# Side-chain swaps in a minibinder for an Smr domain protein

The target is an Smr domain-containing protein from Caenorhabditis remanei, possibly a single domain of it: MDFKSRPMIVFNLKHKEEKKKFHETIKKMHERKNKEVDHFKRQQLKEDIDNKIVNWNQNLYPKSWKYFDPHFMSEEGLAMYAEVVYNTMGVGSFTFNTGCGNHSPNGVSANQMRLLKMFKGRPGCTVRIDKYNIGLVILERRY

The starting design is a 65-residue minibinder: MLTYRELATLKLQARRDFVDSVDPSGSPERQLAAKREYVAALEEFERARVARGGIPAQILSWLRR

A model of the two together, with the target as the first chain:
């Protein structure tokens, strides 16, 4: 029945709409953070944003257990989360969808650079930007 | 007894130390120690923040993994 084949298209549109709403929320939180002049309150807002992004990826819209979308996340928050991923992922690969940094001179985002720096040289581990989708950072563990 | 600002300062210092500890030149022992210090400082700060009406953050659950 061709009528039943449409739920996947509707599901994909709903996920796209929910992601857009989530990103609008995150952008508003960043605007509030940028207006905050108190150093400690500003830092707490930054951490709150990072926590919300982790919760969205893990609980509200998990794409897969080997995937994380850190768009709009702070570099420091991503480094802490990626350390947890490294210690818990086991043998295999993990994908970070960082985006490619359209506003940077080299097309590499600050989050991409942090992940590359963080894992470069770790024993049993490689980190790379995907050949076909330059917005992806692939972390692989051999042991 | 530490003030709220003092607890926030200690949490931020421990966070910076943990973030710095994930540098590839760091040792696993130093990383674990820095993580433990950050979790302890964050737990104390979070208790104070929740006592002042804040919503509990989920960061502790994923840091403890």
């Amino acid at each position: 029945m061709d009528f039943k084949s449409r739920p996947m298209i509707v599901f994909n549109l709903k996920h796209k709409e929910e992601k857009k709403k989530f990103h609008e929320t995150i952008k508003k939180m960043h605007e509030r953070k940028n207006k905050e002049v108190d150093h400690f309150k500003r830092q707490q807002l930054k951490e709150d944003i990072d926590n919300k992004i982790v919760n969205w990826n893990q609980n509200l819209y998990p794409k897969s257990w080997k995937y994380f979308d850190p768009h709009f996340m702070s570099e420091e928050g991503l480094a802490m989360y990626a350390e947890v991923v490294y210690n818990t992922m086991g043998v295999g690969s993990f994908t970070f969808n960082t985006g490619c940094g359209n506003h940077s001179p080299n097309g590499v985002s600050a989050n991409q650079m942090r992940l590359l720096k963080m894992f470069k040289g770790r024993p049993g581990c490689t980190v790379r930007i995907d050949k076909y989708n330059i917005g992806l950072v692939i972390l692989e563990r051999r042991y | 007894m530490l003030t709220y600002r003092e607890l926030a300062t200690l949490k931020l210092q421990a966070r910076r130390d943990f973030v710095d500890s994930v540098d590839p030149s760091g040792s696993p022992e130093r990383q674990l120690a820095a993580k433990r210090e950050y979790v302890a400082a964050l737990e104390e700060f979070e208790r104070a923040r929740v006592a002042r009406g804040g919503i509990p953050a989920q960061i502790l659950s994923w840091l403890r993994r």

The site is mostly helical. It offers the target's nonpolar F40, V54, M80, V84 and M118 among acidic residues such as D38, E47, E76 and E83. The binder's first helix runs along it from R5 to V22, while the second contributes Y38 and F45, and the third I59 and W62.

All structures and effects described here come from computation, and none has been measured in the laboratory. Each step is compared with the baseline, the best design up to that point.

## F to V at position 18

What happens when a ring in the first helix gives way to valine? The swap is predicted to be harmful, and the baseline stays. The binder's F18 rests against the target's M80, whereas the variant cannot be placed reliably on the target. Valine is probably too short to cover the methionine.

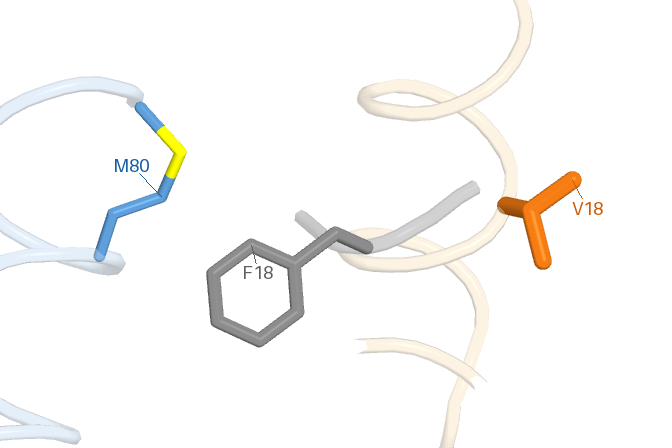
F to V at position 18, overlaid on the earlier pose, with the old side chain gray, the new one orange and the target's M80 blue. Here and below, any dashes link polar atoms that lie close in one sampled model; only those that persist from model to model count as bonds in the text.

## F to S at position 45 and R to L at position 65

How does serine at 45 fare alongside leucine at 65? The predicted effect is negative, so neither is kept. In the baseline, F45 lies against the target's Q44, and R65 grazes the target's Q58, V84 and T88. The variant's placement is uncertain. Losing the ring may matter, but the swaps are not tested separately.

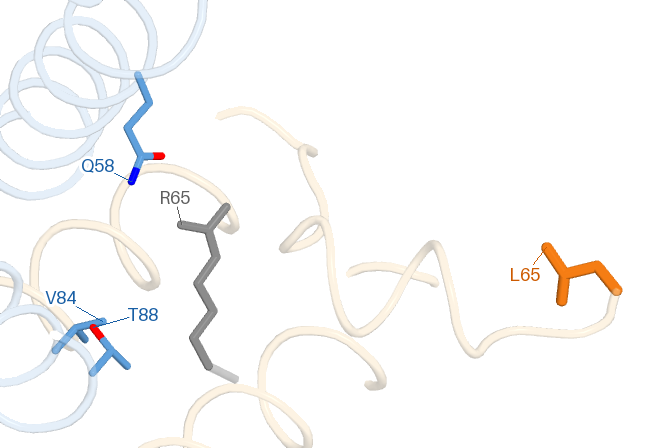
R to L at position 65, overlaid on the earlier pose near the target's Q58, V84 and T88.

## K to R at position 11

Can arginine stand in for lysine? This swap is predicted to be harmful and is dropped. The binder's K11 forms a hydrogen bond with the target's Q44 and a salt bridge with its E47. Arginine keeps the charge yet yields no dependable complex, which suggests that the size and shape of the charged group also matter.

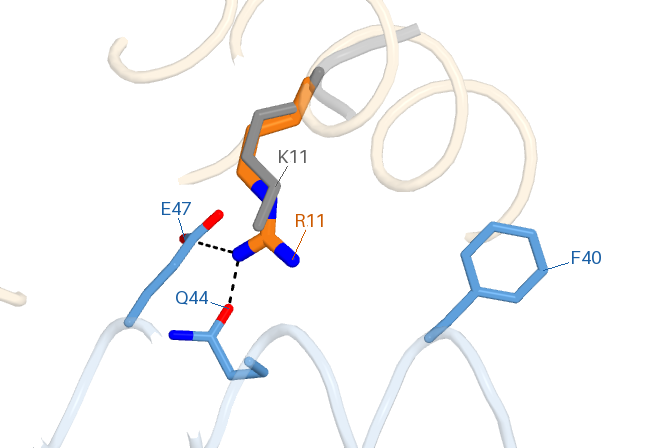
K to R at position 11, beside the target's F40, Q44 and E47.

## L to H at position 12

What does histidine do in place of this leucine? The predicted effect is strongly positive, and the variant becomes the baseline. Both side chains sit against the target's F40 and Q43, and a polar ring could suit that mix of aromatic and amide neighbors. Elsewhere, the binder's R49 gains a salt bridge to the target's D48. The unchanged local contacts do not explain so large a gain.

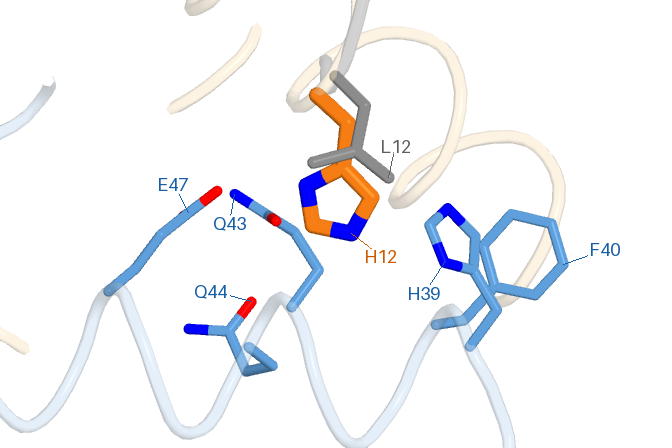
L to H at position 12, among the target's H39, F40, Q43, Q44 and E47.

## R to M at position 5 and V to I at position 19

What follows from methionine at 5 with isoleucine at 19? The pair is predicted to be very harmful and is discarded. The binder's R5 forms a salt bridge with the target's D38 and leans on its F40, while the binder's V19 fits against the target's E76 and M80. No reliable arrangement emerges for the variant. Lost charge, added bulk or both could be responsible.

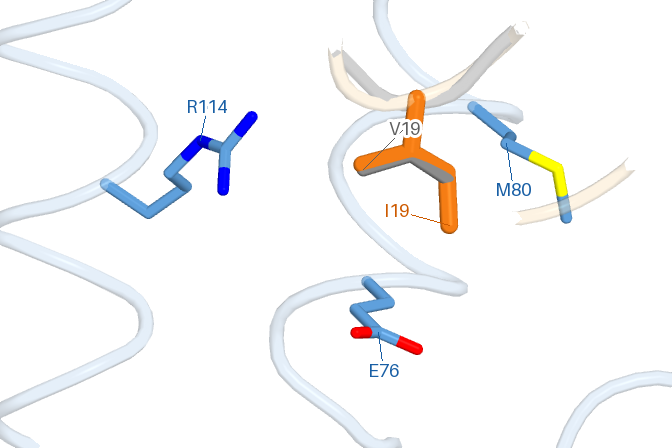
V to I at position 19, overlaid on the earlier pose near the target's E76, M80 and R114.

## K to Y at position 11

How does an aromatic ring fare at position 11? Tyrosine has a strongly negative predicted effect, so lysine stays. The variant has no trustworthy placement, and a neutral ring cannot reproduce the salt bridge to the target's E47. Taken with the arginine result, this suggests a preference for a slender chain with a compact positive tip.

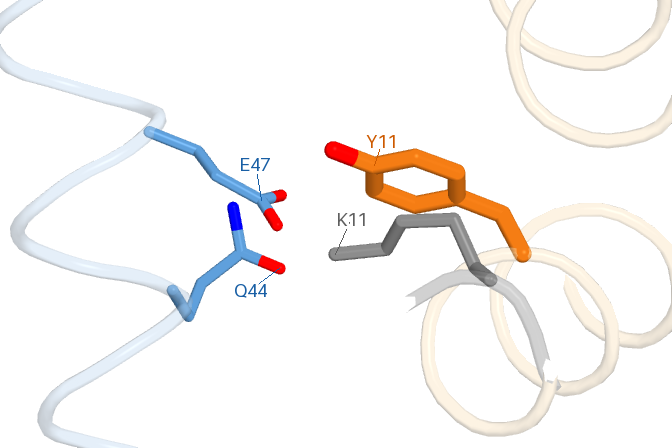
K to Y at position 11, facing the target's Q44 and E47.

## V to M at position 19 and V to L at position 22

What if both valines grow, into methionine and leucine? Together the swaps are predicted to be very harmful, and the baseline holds. V19 ordinarily meets the target's E76 and M80. V22 meets the target's E83 and M118, with a backbone hydrogen bond to its R122. The variant cannot be positioned with confidence. Crowding is plausible, though this step cannot assign it to either swap.

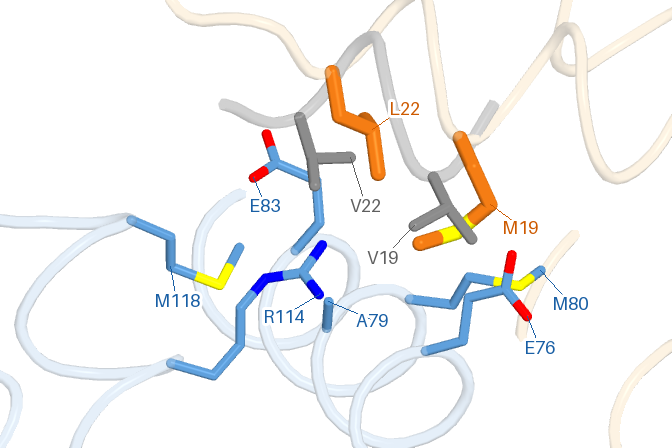
V to M at position 19 and V to L at position 22, with the target's E76, A79, M80, E83, R114 and M118.

## R to W at position 5

Does tryptophan suit position 5? Its predicted effect is strongly negative, and arginine is retained. A large ring might in principle lie against the target's F40, but it cannot replace the salt bridge to the target's D38, and the modelled complex becomes uncertain. Arginine probably fits because it offers both a nonpolar stem and a charged end.

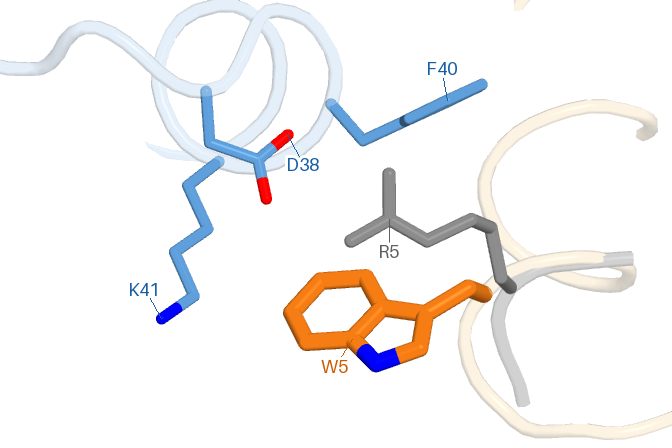
R to W at position 5, overlaid on the earlier pose near the target's D38, F40 and K41.

## R to T at position 5 and R to V at position 49

What comes of trading these arginines for threonine and valine? The combination is predicted to be very harmful and is set aside. In the baseline, R5 pairs with the target's D38, and R49 pairs with the target's D48 while resting on its Q44. Short, neutral side chains can make neither salt bridge, which may explain why no convincing complex appears. Each swap's share is unknown.

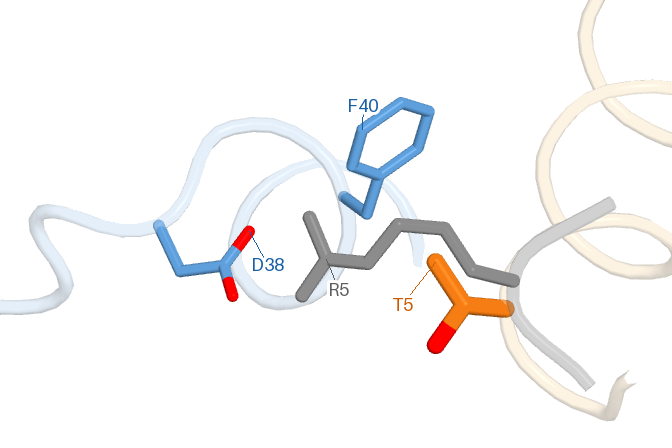
R to T at position 5, overlaid on the earlier pose near the target's D38 and F40.

## R to Y at position 5 and R to M at position 65

How does the design respond to tyrosine at 5 and methionine at 65? The predicted effect is strongly negative, leaving the baseline as it is. Y5 keeps contact with the target's F40 but loses the salt bridge to its D38. M65 only brushes the target, much as arginine does. The lost charge pair is the likelier cause, although the swaps are not separated.

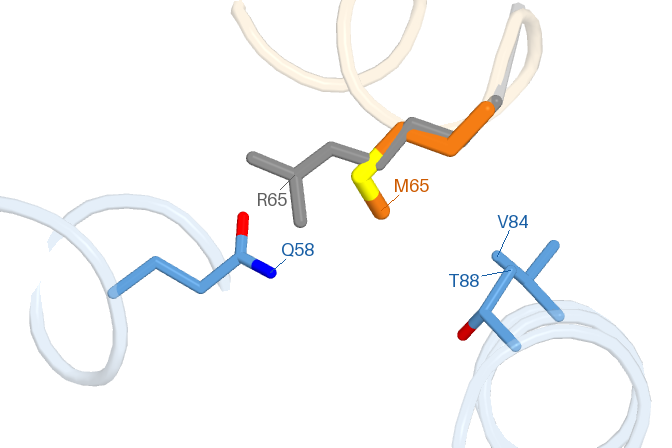
R to M at position 65, near the target's Q58, V84 and T88.

## V to L at position 22

What does leucine at 22 do alone? It is predicted to be helpful and joins the baseline. L22 keeps the contacts with the target's E83 and M118 and also reaches its A79 and M80. The wider nonpolar contact apparently outweighs the lost backbone hydrogen bond to the target's R122. The earlier result with both valines enlarged therefore points to methionine at 19, alone or combined with leucine.

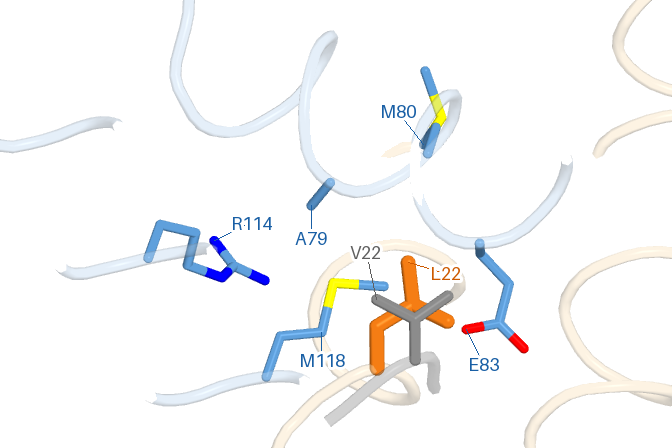
V to L at position 22, among the target's A79, M80, E83, R114 and M118.

## P to S at position 24

Does it matter if the loop proline becomes serine? The swap is predicted to be harmless, but brings no gain and is not kept. P24 rests on the target's K117, while serine makes no lasting contact. This edge of the interface seems to contribute little.

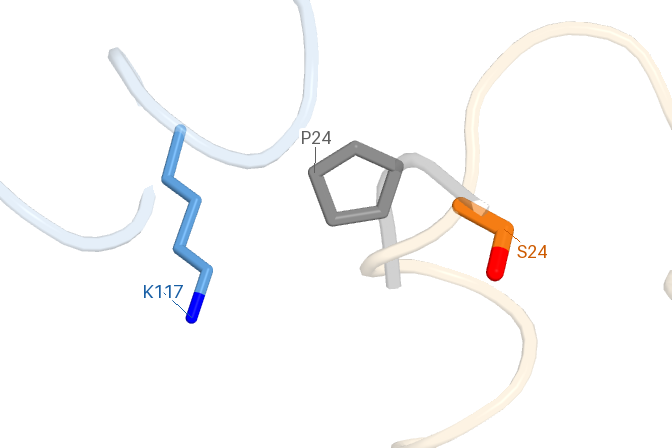
P to S at position 24, beside the target's K117.

## A to S at position 57

What does adding a hydroxyl at 57 change? The predicted effect is about neutral, and alanine stays. Either residue only skims the target's N51. Elsewhere, the binder's Q58 gains a hydrogen bond to the target's N59, and the binder's R49 loses its salt bridge to the target's D48. These shifts may offset each other.

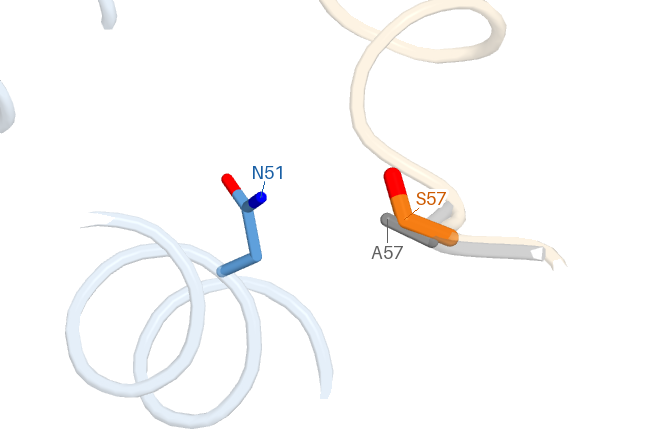
A to S at position 57, beside the target's N51.

## R to V at position 5 and R to Y at position 65

How do valine at 5 and tyrosine at 65 fare together? They are predicted to be harmful, and neither goes forward. V5 gives up arginine's contacts with the target's D38 and F40, while Y65 makes only glancing contact with the target's V84, N87 and T88. The contacts do not explain why the harm is smaller than in other variants lacking R5.

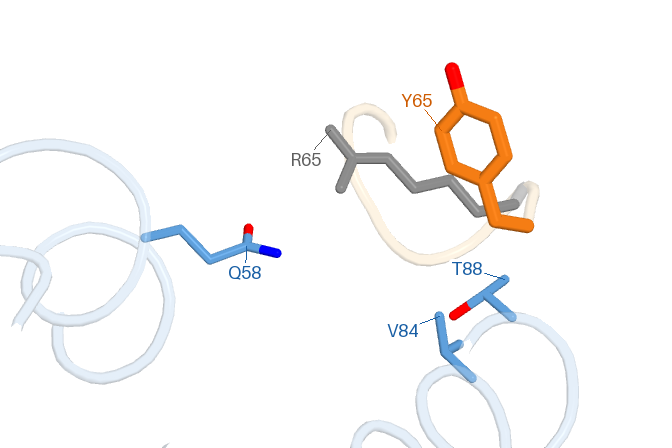
R to Y at position 65, near the target's Q58, V84 and T88.

## R to Y at position 5 and K to T at position 11

What if tyrosine at 5 comes with threonine at 11? A strongly negative effect is predicted, so the baseline is unchanged. The swaps remove the positive partners of the target's D38 and E47, and the binder finds no dependable position. This agrees with earlier steps at both sites, without showing which loss weighs more.

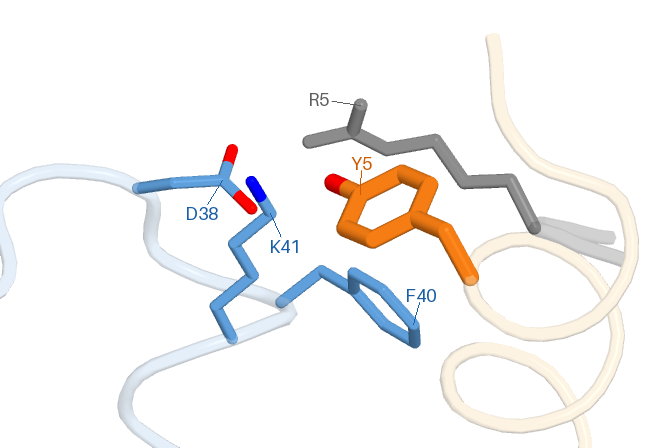
R to Y at position 5, overlaid on the earlier pose near the target's D38, F40 and K41.

## R to Y at position 49

Can tyrosine take the place of this arginine in the second helix? The swap is predicted to be very harmful and is left behind. R49 lies along the target's Q44 and pairs with its D48, whereas the variant has no clear placement. That salt bridge also disappears with serine at 57, at no evident cost, so arginine's flexibility or overall charge may matter too.

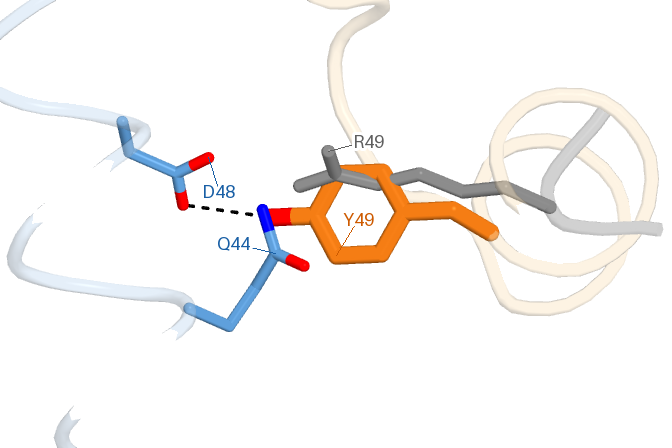
R to Y at position 49, facing the target's Q44 and D48.

## Y to M at position 38

What happens when methionine replaces the ring at 38? The predicted effect is strongly negative, and tyrosine remains. Both residues touch the target's M80, but other contacts shift. The binder's R49, I59 and W62 lose contact with the target's D48, N51 and M80, respectively, while the binder's R15 settles against the target's E76. The rigid ring may help hold the helices in position.

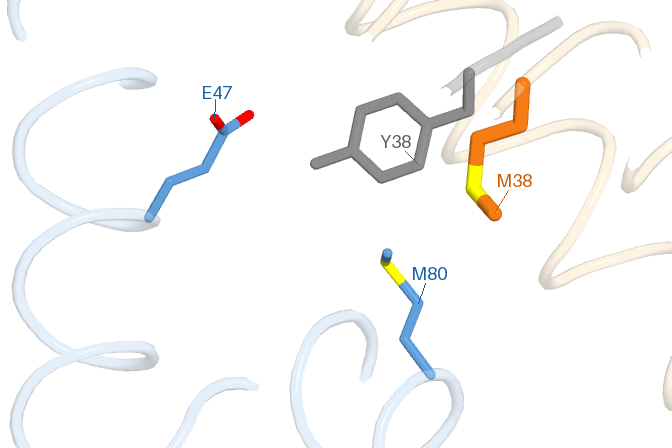
Y to M at position 38, with the target's E47 and M80.

## H to L at position 12 and Q to R at position 31

What results from restoring leucine at 12 and placing arginine at 31? The pair is predicted to be helpful and becomes the baseline. H12 by now rests only on the target's Q43, and leucine also reaches its F40. Where Q31 hardly meets the target, R31 forms a salt bridge with the target's E83 and lies against its R122, despite their like charges. The binder's F45 loses contact with the target's Q44. The new salt bridge is a plausible contributor, but neither swap is tested alone on this baseline.

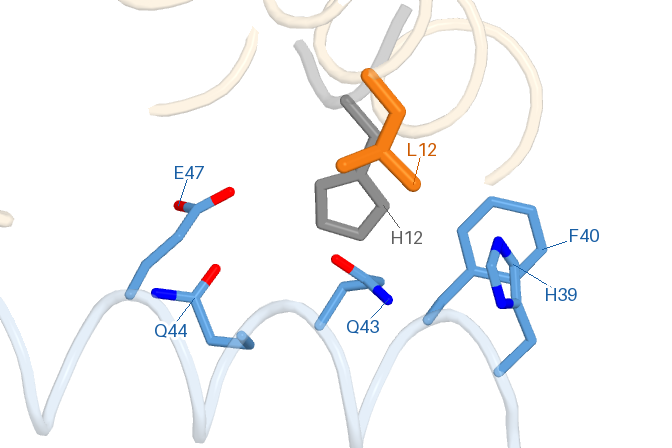
H to L at position 12, among the target's H39, F40, Q43, Q44 and E47.

## The final design

The best design in the series is: MLTYRELATLKLQARRDFVDSLDPSGSPERRLAAKREYVAALEEFERARVARGGIPAQILSWLRR

It differs from the start by V to L at position 22 and Q to R at position 31. The overall predicted effect is strongly positive, and the interface is modelled with confidence.

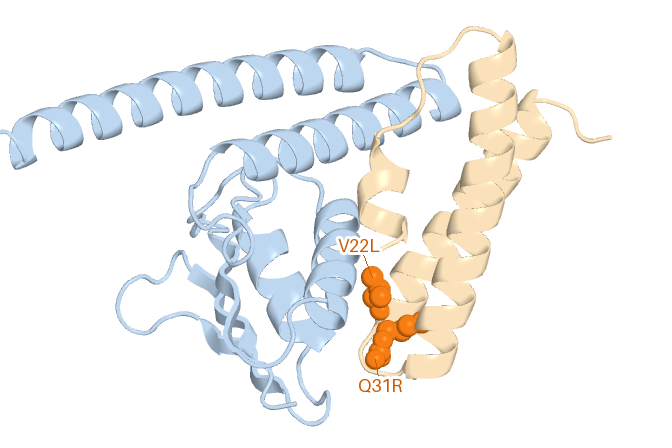
The final complex, with the target pale blue, the binder pale orange and the side chains that differ from the start as orange spheres.

## What this target wants from a binder

The predictions favor positive side chains facing the target's acids: R5 for D38, K11 for E47 and probably R31 for E83. Arginine is also preferred at 49, although its salt bridge comes and goes. The binder's R15 pairs with the target's E47 and E76, but is never varied.

Around the target's M80, the predictions favor a close nonpolar fit, with rings at binder positions 18 and 38, a small valine at 19 and leucine at 22. The binder's W62, also never varied, covers the target's V54, M80, Y81 and V84. Position 12 can hold histidine or leucine, with histidine ahead in the only direct comparison, and loop positions 24 and 57 tolerate serine.

The predictions argue against removing the charges at 5, 11 or 49, replacing the rings at 18 or 38 and, on the evidence of paired swaps only, enlarging 19. Keeping a charge is not always enough, since even arginine is disfavored in place of K11.